Client: The target is the PRC barrel domain of ribosome maturation factor RimM from Gluconacetobacter diazotrophicus.

Target sequence: QDEFYFTDLIGMDVRAQGTDAPLGRVLVVHDYGAGVSLELGGQGHAPLILPFTRACFPVVDVAAGRIEAVLPDEIEVQGDLSD

Starting minibinder: SNLSPKEKKIVRRRARQEVIVLKEHIKEIGGDKEKLFKLVKGFAKQYKTEEELNIFKEQIKKVIGDEEAAKELINLVDYARLLILFEEEQKANQ

The two are predicted to dock like this:
Amino acid sequence: QDEFYFTDLIGMDVRAQGTDAPLGRVLVVHDYGAGVSLELGGQGHAPLILPFTRACFPVVDVAAGRIEAVLPDEIEVQGDLSD
Amino acid sequence: SNLSPKEKKIVRRRARQEVIVLKEHIKEIGGDKEKLFKLVKGFAKQYKTEEELNIFKEQIKKVIGDEEAAKELINLVDYARLLILFEEEQKANQ
């Protein structure tokens, strides 16, 4: 993936695949060198950090402005840190 | 350098999520040790203080169920932290 592509993701709305539940907007793209994660926020919950893999992000359509995600089983949306 | 209870809770939540992300990426690198170290180093860079990094290592123990795998990852974090500090020192001295 090139860096222009990652820059295009910032600000895009992310929704849960299947339910269309809003998960947040992409705030930060974290590049670990051998892997990437997206940090999502803006939905009144603590930020979500999700692995940028095909399993977790089966749909990334920059032209349509659509990202669909499938949360790993161990990651939950929590509001207890929403301050 | 001392985190308040609220700050510790925030760092711990982030660290737990980042260990889960690390775990998912480990599945994809297929035993490539060079990529594993590069990945671990990238996560370690997110934790600027020793207290924050220790919280990250605690989450590795909790999230990674295999004790030997958790110990291996923690050892890699420690080696990565030393390398990160060395590189930062080199930049400061240029």

Consultant: All structures and effects on binding discussed here are computed predictions, not measurements.

Client: Leu39, in the binder's second helix, rests against the target's Ala34. Is the L39Y variant predicted to be a stronger binder than the starting design?

Consultant: No, it's predicted to be far weaker, so Leu39 stays. Tyrosine reaches the target's Gly35 as well as Ala34, while the binder's Lys38 loses contact with target Gly33. The ring is probably too bulky to sit comfortably against this loop.

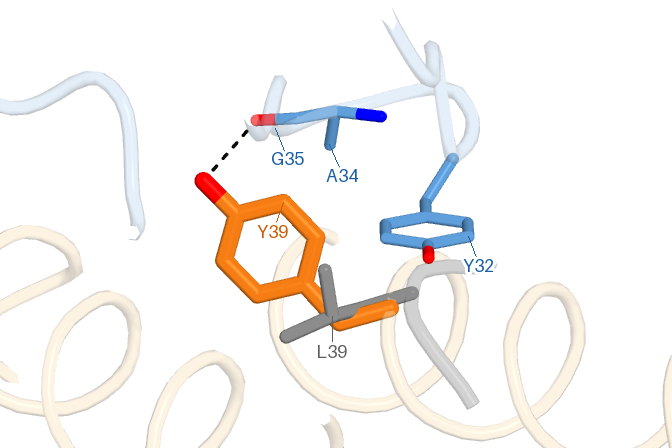
L39Y beside the target's Tyr32, Ala34 and Gly35, with the old side chain in gray, the new one in orange and target residues in blue. Throughout, dashed lines are the polar contacts of just the one model drawn; the text follows the consensus of the predictions, so the two can differ.

Client: Lys71, in the binder's fourth helix, has no steady contact with the target. Which word fits the modelled binding of K71E: stronger or weaker?

Consultant: Neither; about equal, and the starting design stays. Glutamate makes no steady contact either, which probably explains why reversing the charge matters so little.

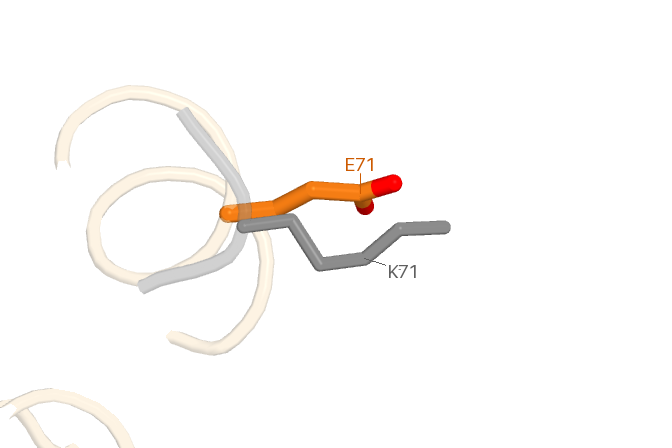
K71E, with no target residue near enough to draw.

Client: Glu24, in the binder's first helix, lies against the target's Pro51 and close to its Glu74. Which is expected to bind more tightly, E24V or the starting design?

Consultant: The E24V variant, which becomes the best design so far. Valine keeps the Pro51 contact, and the binder's His25 now touches that proline too. The likely benefit is that two negative charges no longer sit close together, while a small nonpolar side chain suits the proline ring.

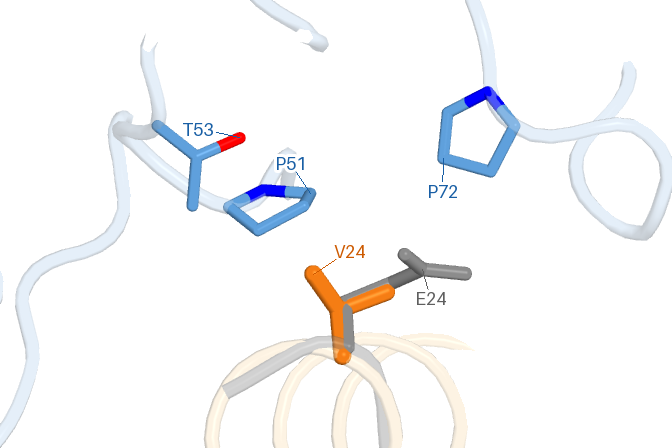
E24V with the target's Pro51, Thr53 and Pro72.

Client: Gln46, in the binder's second helix, only grazes the target's His30. Is Q46H a better binder in the predictions than the best design so far?

Consultant: No, it's predicted to be poorer and is dropped. Histidine forms a hydrogen bond with the target's His30 and lies against both His30 and Tyr32. Those added contacts don't explain the loss.

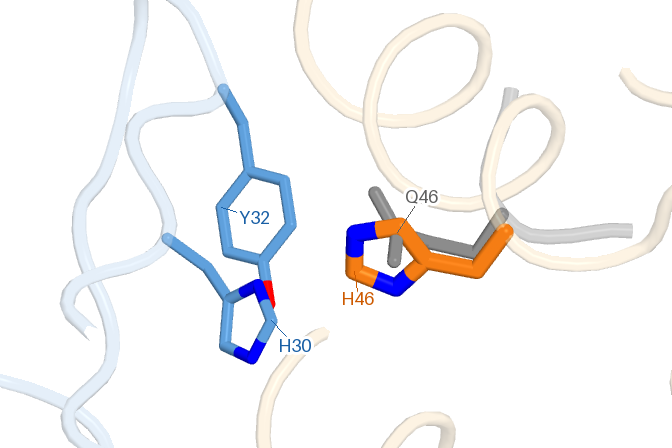
Q46H with the target's His30 and Tyr32.

Client: The binder's Val21, in the first helix, sits on the target's strand residues Ile49, Leu50 and Pro51. Is the V21I variant computed to bind more strongly?

Consultant: No, more weakly, so Val21 stays. Isoleucine keeps those contacts and also reaches the target's Ser37. Valine may already fill the space, leaving even one more carbon to crowd the strands.

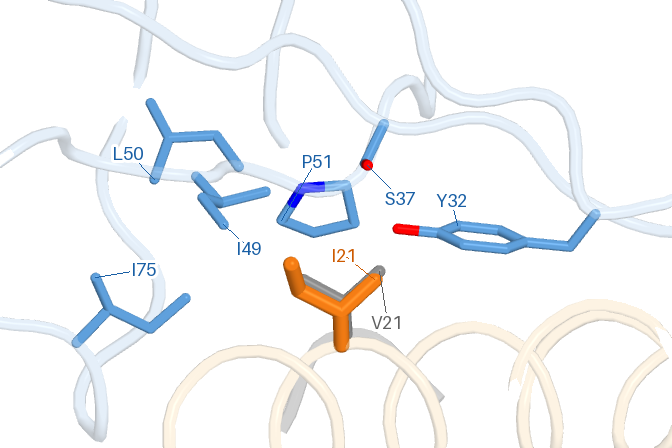
V21I among the target's Ser37, Ile49, Leu50 and Pro51.

Client: Phe43, in the binder's second helix, leans on the target's Tyr32. Is predicted binding stronger or weaker with F43W?

Consultant: Much weaker, and the mutation is discarded. Tryptophan still touches Tyr32 but gains no other partner. Its larger double ring is probably hard to fit between the helix and that tyrosine.

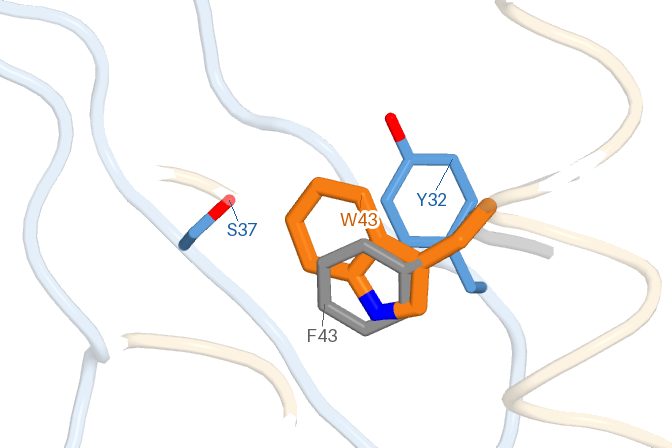
F43W with the target's Tyr32 and Ser37.

Client: Lys38, in the same binder helix, now just brushes the target's Tyr32 and Ala34. Which should bind more tightly in the models, K38R or the best design so far?

Consultant: Neither; they look equivalent, so Lys38 stays. Arginine donates a hydrogen bond to the backbone of the target's Gly33. A bond at the edge of the interface may be worth little more than the bonds to water it replaces.

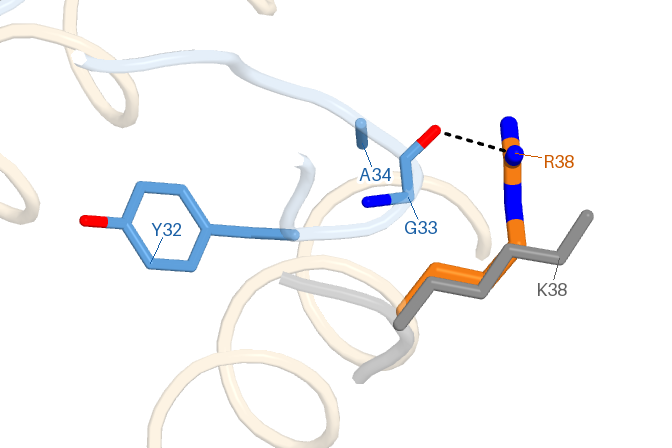
K38R beside the target's Tyr32, Gly33 and Ala34.

Client: Ile20, in the binder's first helix, contacts the target's Glu74 and Ile75. Is the I20A version expected to be a better binder?

Consultant: No, they're predicted to be on par, and Ile20 is retained. Alanine touches only Glu74, and that target residue loses its salt bridge with the binder's Lys23 and its backbone hydrogen bond with the binder's Arg16. Meanwhile, binder residues Gln17, Lys23 and Val24 settle against target Ile49, Glu74 and Pro72, respectively, which may offset the losses.

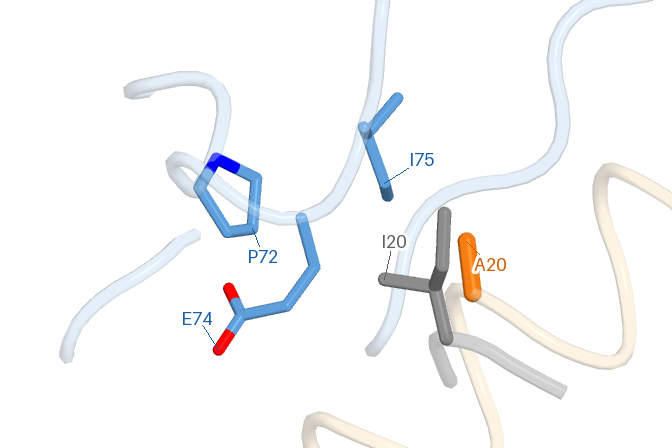
I20A with the target's Pro72, Glu74 and Ile75.

Client: His25, in the binder's first helix, touches the target's Gly35 and Pro51 and hydrogen-bonds to the backbone of its Val36. Is H25L predicted to be a stronger binder?

Consultant: Yes, stronger, so the best design so far now carries E24V/H25L. Leucine gives up the hydrogen bond, keeps Gly35 and Pro51, and adds the target's Tyr32. Covering the tyrosine and proline rings with a nonpolar side chain seems to be worth more than the polar bond.

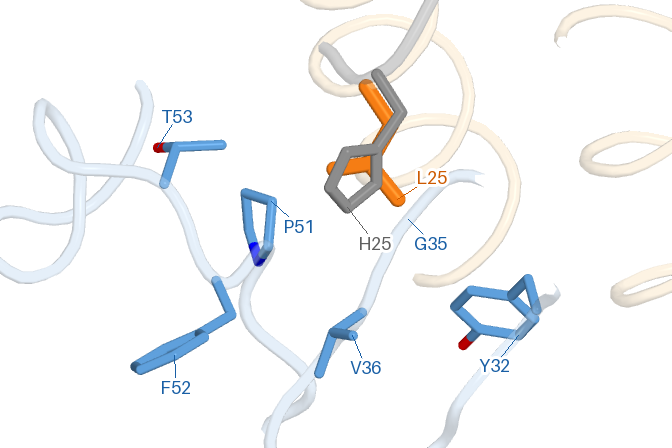
H25L among the target's Tyr32, Gly35, Val36 and Pro51.

Client: Back to the binder's Phe43, which rests on the target's Tyr32. With F43I, is modelled binding stronger or weaker?

Consultant: Neither; about equal, and Phe43 stays. Isoleucine keeps the Tyr32 contact, and the binder's Lys38 comes to rest on target Ala34. Taken with the tryptophan result, this suggests that the position needs no aromatic ring, just a hydrophobic side chain that isn't too large.

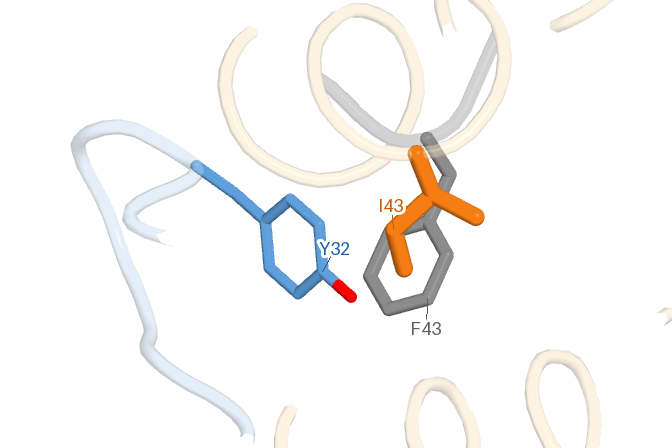
F43I with the target's Tyr32.

Client: With Leu25 in place, the binder's Gln46 lightly touches the target's His30 and Tyr32. Which is predicted to bind more tightly in this setting, Q46H or the best design so far?

Consultant: Neither; they look equivalent, so Gln46 stays. Histidine lies against His30 and Tyr32, this time without the hydrogen bond. The same mutation came out worse before H25L, so its effect may depend on its surroundings, but it helps in neither setting.

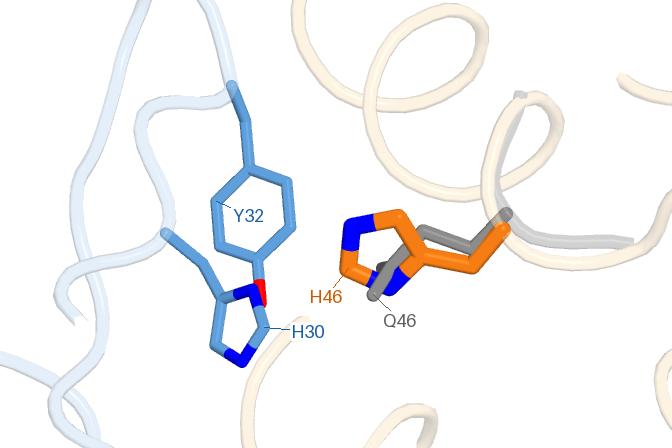
Q46H in the Leu25 design, with the target's His30 and Tyr32.

Client: Lys35, in the binder's second helix, touches the target's Ala34. Is K35Q a better binder by prediction?

Consultant: No, the predictions put them on par, and it isn't adopted. Glutamine keeps the contact, and the binder's Lys38 also meets Ala34. An alanine offers no charged partner, so lysine's charge is probably dispensable here.

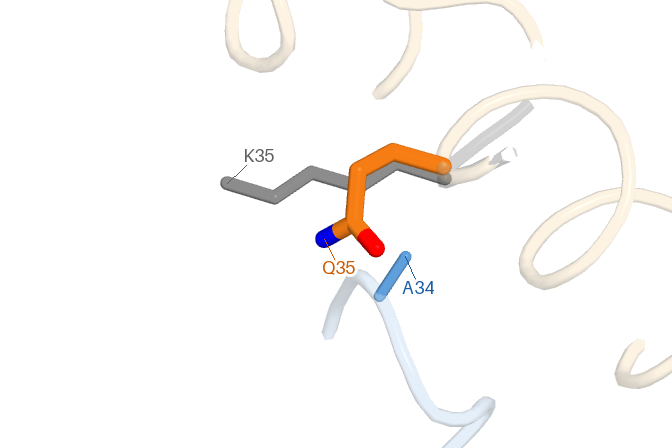
K35Q with the target's Ala34.

Client: The binder's Leu39 now contacts both Tyr32 and Ala34 of the target. Is the L39F variant expected to bind more strongly?

Consultant: No, far more weakly, so Leu39 stays. Phenylalanine keeps both contacts and extends to the target's Gly35, while the binder's Leu25 loses its own contact with that glycine. Tyrosine fared similarly, which points to the bulk of the ring, rather than tyrosine's hydroxyl, as the likely problem.

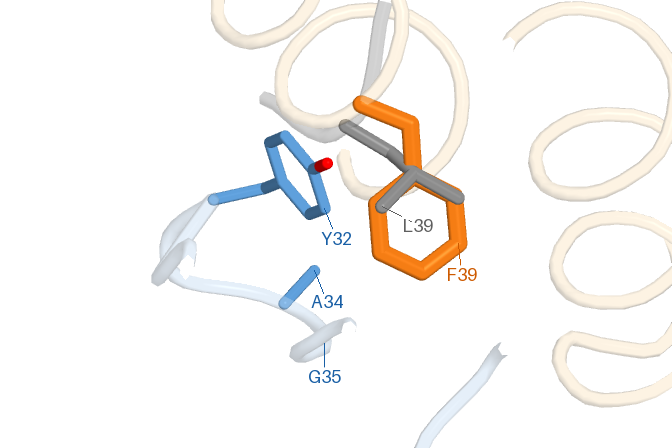
L39F beside the target's Tyr32, Ala34 and Gly35.

Client: Asn93, near the end of the binder's fourth helix, has no lasting contact with the target. Does N93K make computed binding stronger or weaker?

Consultant: Neither; about equal, and it isn't kept. Lysine also stays clear of the target, so its charge presumably has nothing to act on.

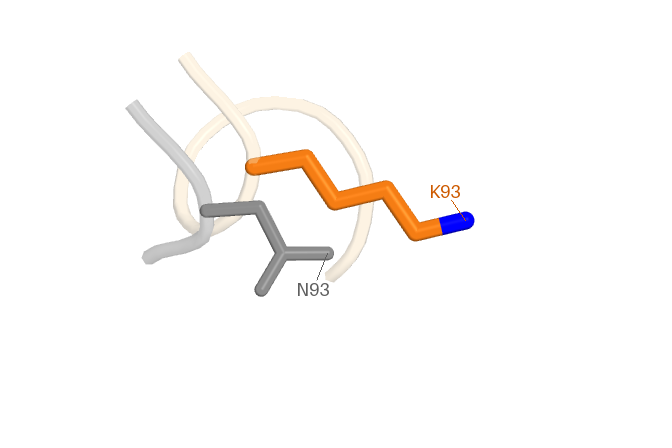
N93K, with no target residue within drawing range.

Client: Arg13, in the binder's first helix, lies against the target's Leu81. Between R13K and the best design so far, which is the tighter binder in the models?

Consultant: Neither; they look equivalent, so Arg13 stays. Lysine only skims the target's Gln78 and Leu81, while the binder's Lys9 picks up target Asp83. This loop near the end of the target sequence seems to accept different arrangements.

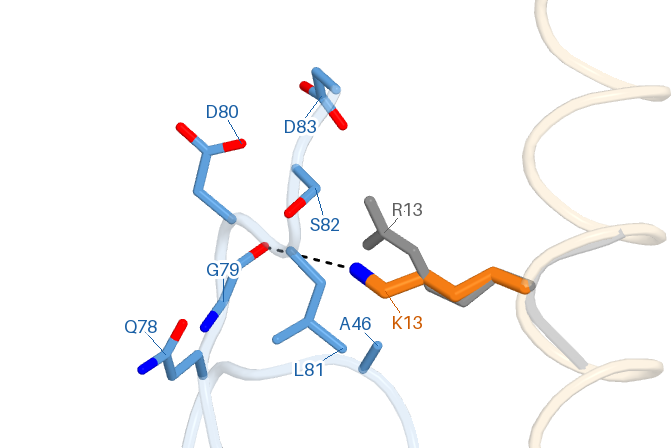
R13K near the target's Gln78, Leu81 and Asp83.

Client: What about Q46Y, replacing the binder glutamine that grazes the target's His30 and Tyr32? Is that predicted to be a better binder?

Consultant: No, predicted binding is on par, and Gln46 remains. Tyrosine hydrogen-bonds to His30 and rests against both target rings. As with histidine, more contact here brings no advantage, and the contacts alone don't say why.

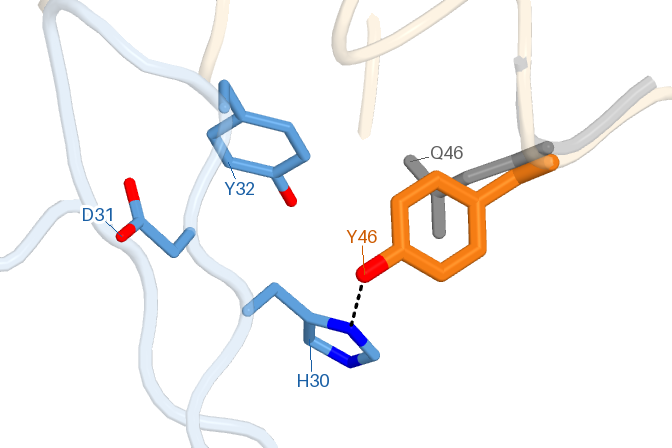
Q46Y with the target's His30, Asp31 and Tyr32.

Client: Val63, in the binder's third helix, makes only glancing contact with the target's Glu74. Is V63N modelled as a stronger binder?

Consultant: No, it's modelled as binding about as well and isn't carried forward. Asparagine has no steady target contact, and elsewhere the binder's Arg13 gains a hydrogen bond to the backbone of target Gln78. Valine's marginal contact probably contributes little.

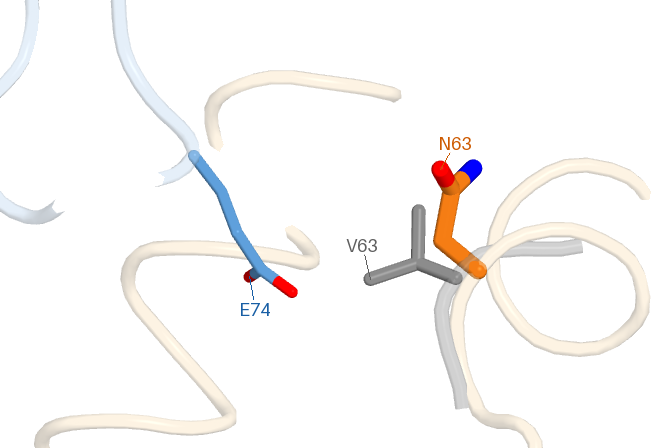
V63N with the target's Glu74.

Client: R13M replaces the binder arginine that touches the target's Leu81. Stronger or weaker, in the predictions?

Consultant: Neither; about equal, so Arg13 is kept. Methionine lies against the target's Gln78 and Leu81. Arginine, lysine and methionine all fare alike, suggesting that a long, flexible side chain is enough and the positive charge is optional.

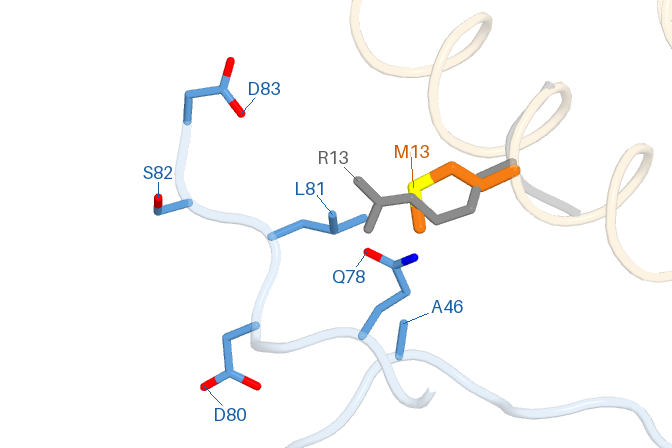
R13M near the target's Gln78 and Leu81.

Client: The binder's Leu25 covers the target's Tyr32, Gly35 and Pro51. Which is expected to bind more tightly, L25N or the best design so far?

Consultant: The best design so far, by a wide predicted margin, so Leu25 stays. Asparagine loses Pro51 and only brushes the target's Tyr32, Gly35, Val36 and Thr53. It is close to leucine in shape but polar, which supports the inference that this patch favors hydrophobic cover.

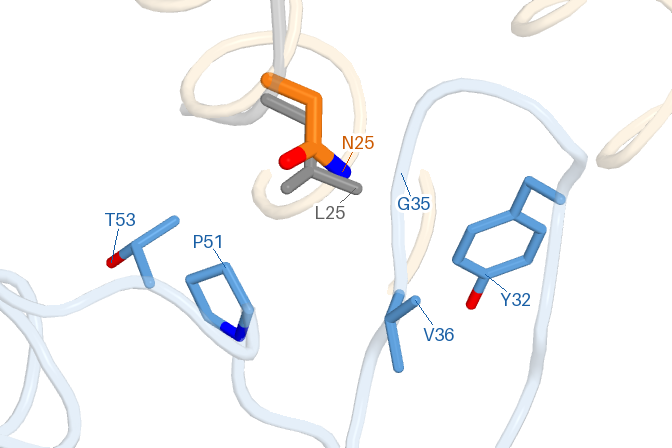
L25N among the target's Tyr32, Gly35, Val36, Pro51 and Thr53.

Client: Which design comes out best overall?

Consultant: The one carrying E24V/H25L. It is predicted to bind far better than the starting design, and its interface is modelled with confidence.

Final sequence: SNLSPKEKKIVRRRARQEVIVLKVLIKEIGGDKEKLFKLVKGFAKQYKTEEELNIFKEQIKKVIGDEEAAKELINLVDYARLLILFEEEQKANQ

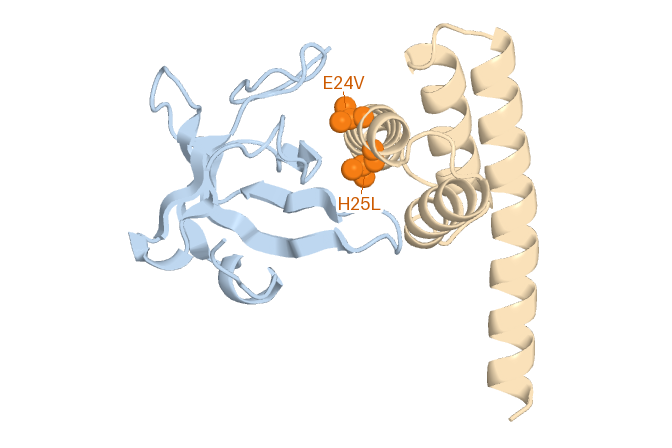
The final complex, with the target in pale blue, the binder in pale orange and the side chains changed by E24V/H25L as orange spheres.

Client: So what does this target want from a binder?

Consultant: The predictions favor a snug, nonpolar fit over the target's Ile49 to Pro51 strand and its neighboring Tyr32 to Gly35 loop. On the binder's first helix, that means valine at 21, a small uncharged residue such as valine at 24, and leucine at 25. On the second helix, they favor leucine at 39 and either phenylalanine or isoleucine at 43, both against the target's Tyr32.

Polar contacts surround this core in the final model. The binder's Arg14 hydrogen-bonds to target His30 and forms a salt bridge with Glu39, and the binder's Gln17 bonds to the backbone of target Pro47 and Ile49. Neither position was mutated, so their importance is untested. The binder's Lys23 pairs with target Glu74, though I20A loses that bridge at no net predicted cost. Binder positions 13, 20, 35, 38, 63, 71 and 93 tolerate the substitutions tried, and rings at 46 add contacts without any predicted gain.

On the binder, the predictions argue against a negative charge at 24 near the target's Glu74, a polar side chain at 25, and extra bulk in the core: isoleucine at 21, an aromatic ring at 39 or tryptophan at 43.